# Fitting a minibinder to a YbaK domain

A lone tyrosine, flanked by isoleucine and threonine in a loop, marked the site on our target, a YbaK/aminoacyl-tRNA synthetase-associated domain-containing protein.

The target sequence: MIYKGVITVISSQERTYEVLKELGIEYELYEHEPIYTIEAAEELDRKMGLQICKNLFMSTRHSTEFYLILMPGEKRFNSGKVSKQLGVPRMTFAKDEYMKEYLGLLPGSVTPLGLIQDTNKVVNFIVDKDVMAMDRIAIHPCVNTATVIIKLSDLLEKILPYTGHTYRVVEIEQ

The starting minibinder, 70 residues long: GNYFLNSYYYLEYGLSPRDFQEMFRQLRAAYEEYKRTGDEKAYRKALKKIADKFGNDVEMLEYLAEKYLN

The predicted pose of the binder on its target:
Amino acid sequence: MIYKGVITVISSQERTYEVLKELGIEYELYEHEPIYTIEAAEELDRKMGLQICKNLFMSTRHSTEFYLILMPGEKRFNSGKVSKQLGVPRMTFAKDEYMKEYLGLLPGSVTPLGLIQDTNKVVNFIVDKDVMAMDRIAIHPCVNTATVIIKLSDLLEKILPYTGHTYRVVEIEQ
Amino acid sequence: GNYFLNSYYYLEYGLSPRDFQEMFRQLRAAYEEYKRTGDEKAYRKALKKIADKFGNDVEMLEYLAEKYLN
Repeated sequence: MIYKGVITVISSQERTYEVLKELGIEYELYEHEPIYTIEAAEELDRKMGLQICKNLFMSTRHSTEFYLILMPGEKRFNSGKVSKQLGVPRMTFAKDEYMKEYLGLLPGSVTPLGLIQDTNKVVNFIVDKDVMAMDRIAIHPCVNTATVIIKLSDLLEKILPYTGHTYRVVEIEQ
Repeated sequence: GNYFLNSYYYLEYGLSPRDFQEMFRQLRAAYEEYKRTGDEKAYRKALKKIADKFGNDVEMLEYLAEKYLN
């Protein structure tokens, strides 16, 4: 770069689509308004034919370890039980500043596709065993105005190796 | 505010939208009582009851109260 000028910065959303194409991953794309009501969320789920996944961004109390947890949309989360299963100190919600710093995400747009931004591999990816039984998952492409459907195998076997992450499976009891 | 009442946040808190709304209503009531009385022991006991009911823990509830109700 010879000039002081502009390095064209693409959005996390655009970068996500570039990575999916680079990896040869087929995806369905649904564009929508931000989902602010139960009715809007249910309408989108019906249109897609599957329920969007929950994505919890958690950390240890002193913000020394970070976890991104992918689980089914209607399932309840218990931090104490999951922390015990993982063998880690009780996890709590991670502060929003780390969500932005490590994943390039804002509240409401949390997604495993944010791992593309986690170049230092700070975030540990955790998958509920009930997600492991799914063929396809619906997740945000780093924005709350779109949802993509991809094969779970493409996330675990193509995207994660590309980003340099591994994953652990937990059994989240209700 | 109302930002926590939409379904958007249930995807990031591990509760259904209805359960999140009810949990937060109970948390707000417990926090307001704590501010009125200063009774930390009663507050933590109330938080534990809420946590047990909704599958959260007291630390997560304290975080939500500190961030959004304080």

Every structure here was predicted, and every effect on binding was computed from those models rather than measured. Each variant carried swaps in the binder and was compared with the template, the best design up to that point.

## The tyrosine loop and the strand at Asn55

The starting design had no reliable placement on the target. Against it, p.Phe4Leu/p.Tyr8Gly was predicted to be beneficial and became the template. Binder Leu4 lay against target Tyr36 and Thr37, with a main-chain hydrogen bond to Tyr36, while binder Gly8 grazed target Ile35 and Gly108. Shedding aromatic bulk may have let the binder's loop settle, though neither swap was tested alone.

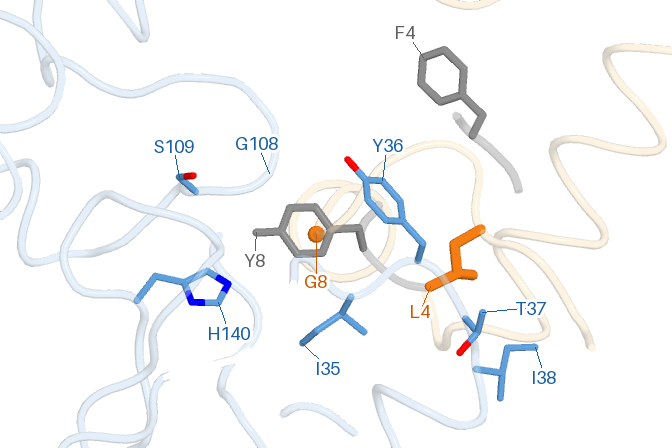
The p.Phe4Leu/p.Tyr8Gly swaps near target Ile35, Tyr36, Thr37 and Gly108, with old side chains gray, new ones orange and target residues blue. Dashes in these pictures mark polar contacts in a single prediction; the text counts only contacts that most of the models share.

The variant p.Asn6Gly/p.Leu11Met was predicted to be deleterious. In the template, Asn6 only brushed target Tyr36, but Leu11 nestled against target Ile52 and Lys54 and shared a backbone hydrogen bond with Asn55. The variant could not be placed with confidence, perhaps because both replacements added flexibility.

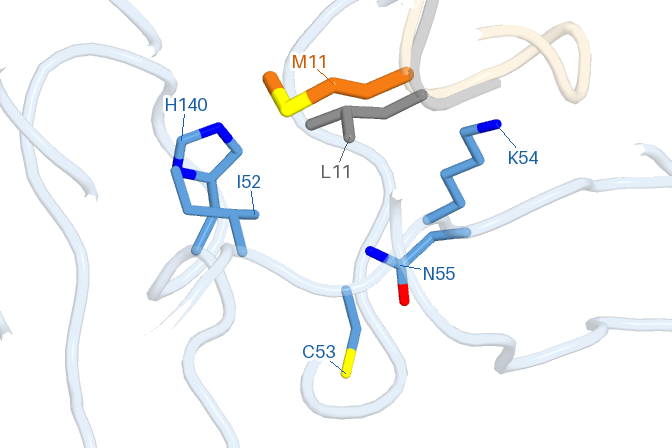
The p.Leu11Met swap beside target Ile52, Lys54 and Asn55.

On its own, p.Tyr10Leu was predicted to be deleterious, leaving the binding mode uncertain. Binder Tyr10 had made only glancing contact with target Ile35 and Ala41, so the contacts did not readily explain the loss.

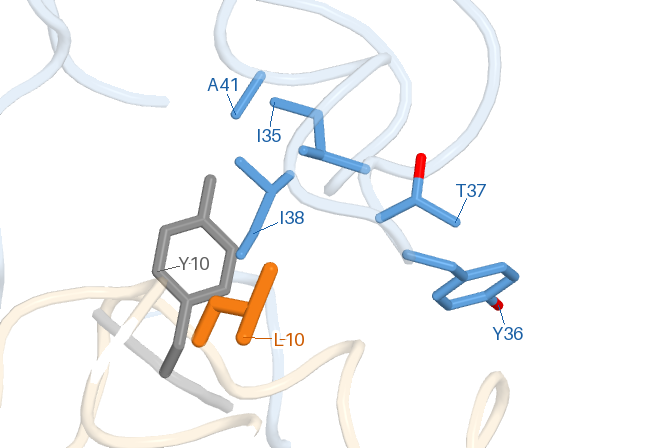
The p.Tyr10Leu swap near target Ile35, Ile38 and Ala41.

Next came p.Leu11Phe, predicted to be strongly deleterious. Where leucine had fitted against target Ile52 and Lys54, phenylalanine gave no dependable complex. This single swap suggested that being hydrophobic was not enough: a rigid ring may have crowded the spot where the two backbones met.

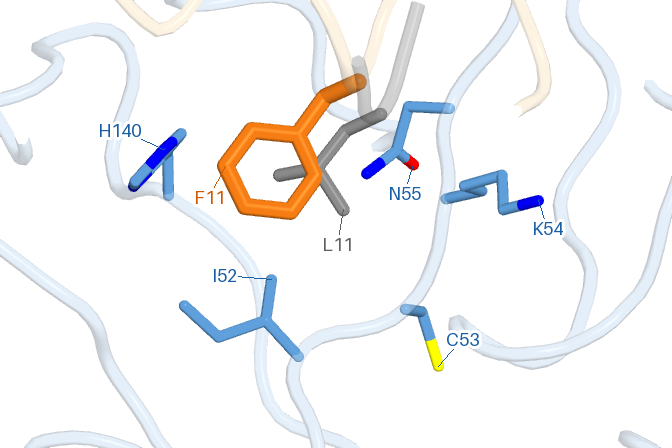
The p.Leu11Phe swap with target Ile52, Lys54, Asn55 and His140.

The pair p.Leu11Gln/p.Tyr13Arg was predicted to be strongly deleterious. It put a polar amide in place of binder Leu11 and a charge in place of binder Tyr13, which had rested on target Phe93. Weaker nonpolar packing at either position could explain why no convincing arrangement emerged.

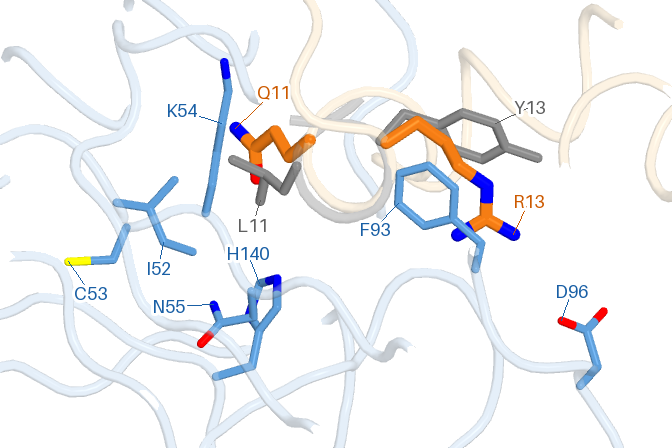
The p.Leu11Gln/p.Tyr13Arg swaps near target Ile52, Lys54 and Phe93.

## The loop at Gly108 and the binder's periphery

For p.Asn6Ile/p.Glu12Tyr, the prediction was strongly deleterious, with no settled docking. Binder Glu12 had lain against target Pro107, Gly108 and Val110, hydrogen-bonding to the backbone of Gly108, Ser109 and Val110. A carboxylate is well suited to a run of backbone NH groups, and tyrosine probably could not stand in, although the swap at position 6 may have contributed.

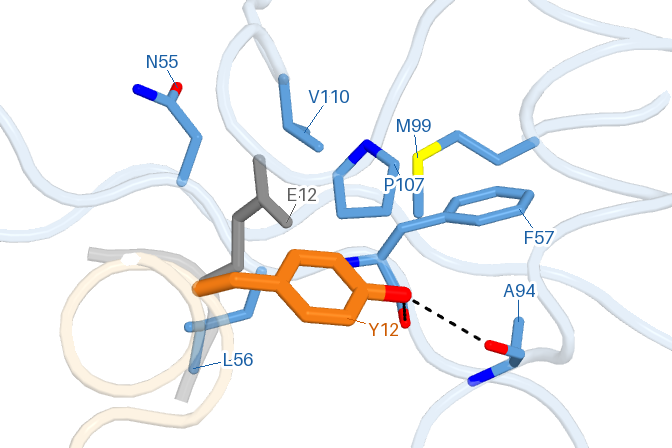
The p.Glu12Tyr swap among target Met99, Pro107 and Val110.

The variant p.Arg25Glu/p.Glu62Ala was predicted to be beneficial and was carried forward. Neither position had lasting contact with the target before or after, and a salt bridge from binder Arg18 to target Glu42 disappeared. The contacts left this gain unexplained.

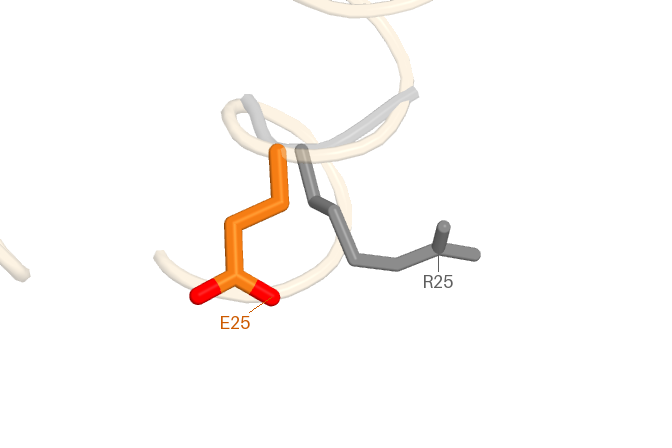
The p.Arg25Glu swap, with no target residue near enough to draw.

On that template, p.Tyr3Gln/p.Glu59Tyr was predicted to be strongly deleterious. Binder Tyr3 had leaned on target Thr37, and binder Glu59 had just reached target Arg61. The variant's position became uncertain, possibly through loss of the ring's packing, the attraction between opposite charges, or both.

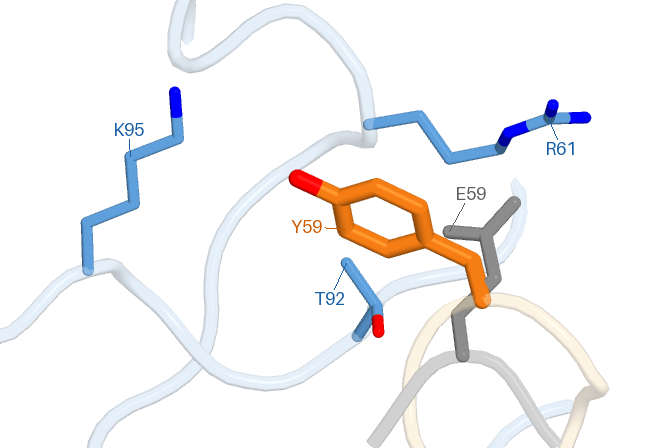
The p.Glu59Tyr swap near target Arg61, Thr92 and Lys95.

Together, p.Asn6Tyr/p.Leu11Ala were predicted to be strongly deleterious and yielded no trustworthy placement. Binder Asn6 had skimmed target Tyr36, Pro107 and Asn144, where tyrosine might have been too bulky. Alanine, meanwhile, was probably too short to cover target Ile52 and Lys54 as leucine had.

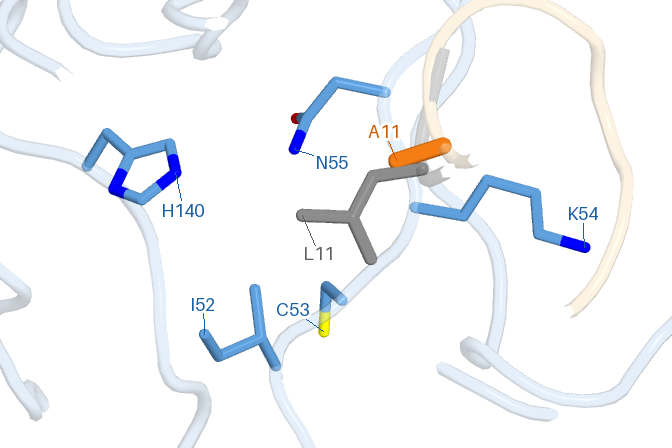
The p.Leu11Ala swap next to target Ile52, Lys54 and Asn55.

With p.Glu12Arg/p.Tyr63Phe, the predicted effect was strongly deleterious. Binder Tyr63 had only light contact with target Lys95 and Asp96, whereas Glu12 had been bonded into the target's Gly108 loop. Arginine donates hydrogen bonds where glutamate accepts them, making it the likelier, though unproven, reason the complex became ill defined.

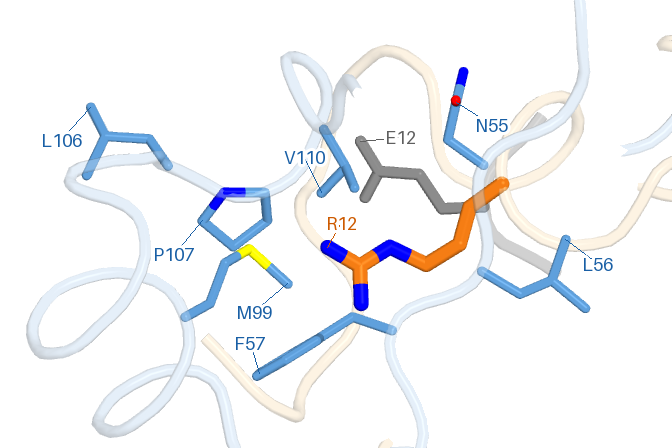
The p.Glu12Arg swap, superimposed on the template's pose, near target Met99, Pro107 and Val110.

## Around Phe93 and Phe77

The single swap p.Met60Ser was predicted to be strongly beneficial and gave a new template. Serine kept methionine's contact with target Phe93. Binder Asn56 now met that ring too, and the backbone of binder Gly55 gained a hydrogen bond to target Ser79. In exchange, binder Glu12 lost its packing against target Pro107, and binder Phe54 lost a backbone hydrogen bond to target Arg76. The smaller side chain plausibly made room for the neighboring binder loop to sit better.

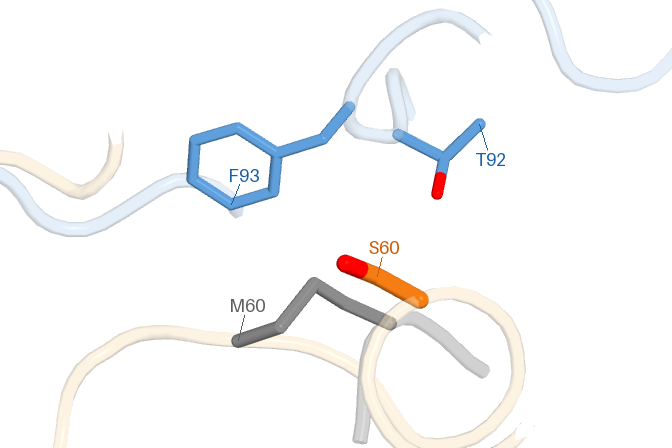
The p.Met60Ser swap beside target Thr92 and Phe93.

Then p.Leu4Met/p.Tyr9Phe/p.Gly55Ser was predicted to be beneficial, and all three swaps entered the template. Binder Met4 lost the main-chain bond to target Tyr36 but spread across Ile35 as well as Tyr36 and Thr37. Binder Phe9 covered target Pro107 and Gly108 as tyrosine had, suggesting that the hydroxyl was dispensable. Binder Ser55 traded glycine's bonds with target Ser79 for packing against Phe77 and a hydrogen bond to its backbone. The credit could not be assigned to any one swap.

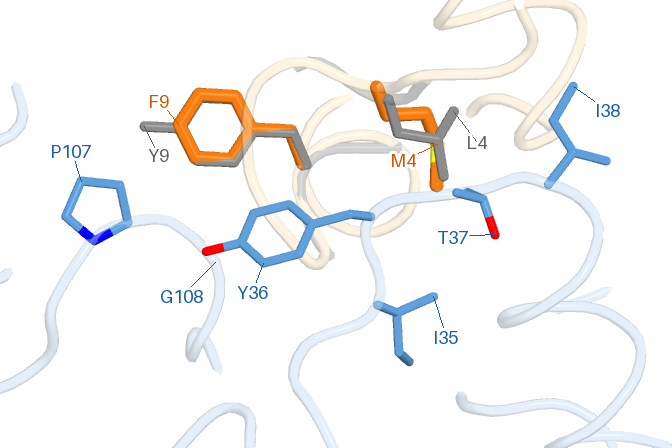
The p.Leu4Met/p.Tyr9Phe swaps with target Ile35, Tyr36, Thr37, Pro107 and Gly108.

## The backbone from Gly108 to Val110

The variant p.Ser7Asp/p.Glu12Phe was predicted to be strongly deleterious. Binder Asp7 still touched target Asn144 and bonded to Ile35, now backbone to backbone, but lacked serine's packing along Pro34, Ile35 and Tyr36. Binder Phe12 lay against target Phe93 and Met99, without glutamate's bonds to the Gly108 loop. Elsewhere, binder Gly14 gained a hydrogen bond to target Lys54, and binder Ser60 bonded to Thr92 and Phe93, while binder Leu11 lost its bond to Asn55 and binder Ser55 released Phe77. The new contacts apparently did not repay the losses.

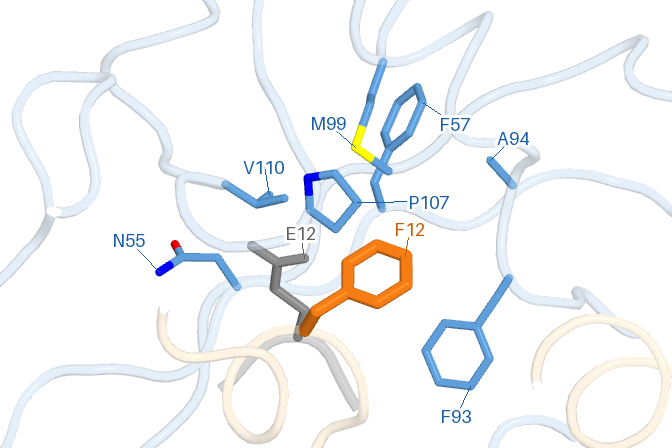
The p.Glu12Phe swap among target Phe93, Met99 and Val110.

The combination p.Glu12Ile/p.Arg18Tyr/p.Asp19Asn was predicted to be strongly deleterious, with no clear binding mode. Isoleucine's side chain could not hydrogen-bond to the target loop, tyrosine replaced an arginine that had rested on target Ile38, and asparagine lacked the charge for binder Asp19's salt bridge with target Arg76. Any of these could have mattered.

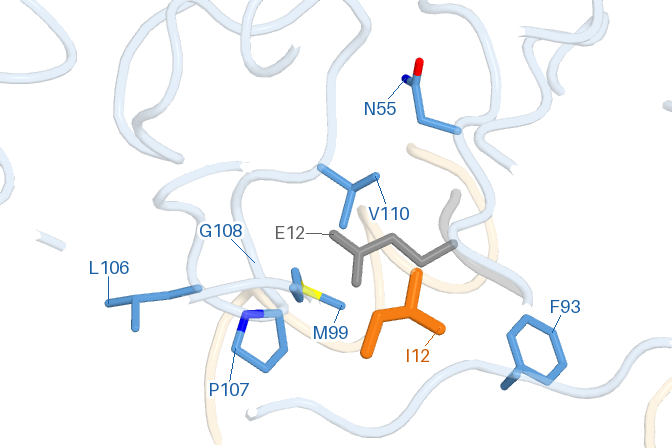
The p.Glu12Ile swap near target Pro107, Gly108 and Val110.

The prediction for p.Phe9Tyr/p.Tyr10Phe/p.Glu12Gln was strongly deleterious. Binder Gln12 added contact with target Pro107 and kept the bonds to Gly108 and Ser109, but lost the one to Val110. Binder Tyr9 held target Pro107 without Gly108, binder position 10 shifted from target Ala41 to Ile35, and binder Ser55 no longer packed against target Phe77. A neutral amide may have served the loop less well than a carboxylate, though the aromatic swaps clouded that reading.

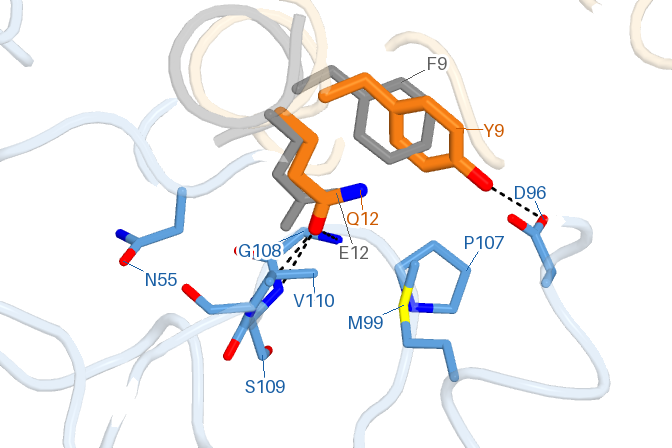
The p.Phe9Tyr/p.Glu12Gln swaps beside target Pro107, Gly108, Ser109 and Val110.

## The whole interface

The best design overall carried p.Phe4Met/p.Tyr8Gly/p.Tyr9Phe/p.Arg25Glu/p.Gly55Ser/p.Met60Ser/p.Glu62Ala. Relative to the start, this set was predicted to be strongly beneficial, and the interface was modelled with confidence.

Its sequence: GNYMLNSGFYLEYGLSPRDFQEMFEQLRAAYEEYKRTGDEKAYRKALKKIADKFSNDVESLAYLAEKYLN

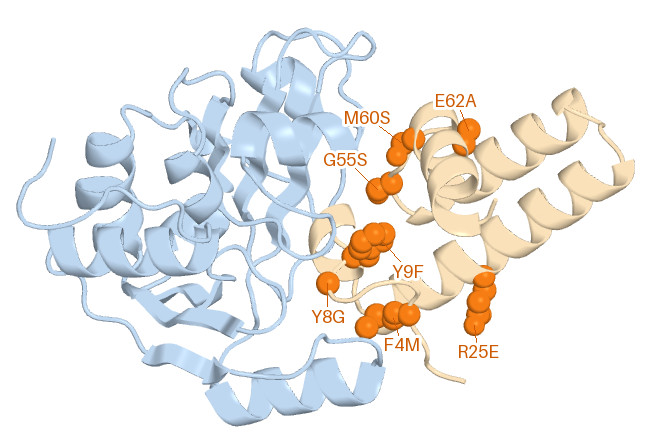
The final complex, with the target pale blue, the binder pale orange and side chains that differ from the start as orange spheres.

What did this target want? The predictions favored glutamate at binder position 12, accepting hydrogen bonds from the target backbone at Gly108 to Val110, and leucine at 11, fitted against target Ile52 and Lys54. Every variant replacing either fared worse, although only p.Leu11Phe was tested in isolation. They also favored a small serine at 60 beside target Phe93, and tyrosine over leucine at 10.

Grouped swaps gave softer support to a nonaromatic hydrophobic residue at binder position 4 on the target's tyrosine loop, glycine at 8, phenylalanine at 9 over target Pro107, and serine at 55 against target Phe77. The changes to avoid, as modelled, were removing the carboxylate at 12, altering the size or polarity of Leu11, and restoring a long methionine at 60.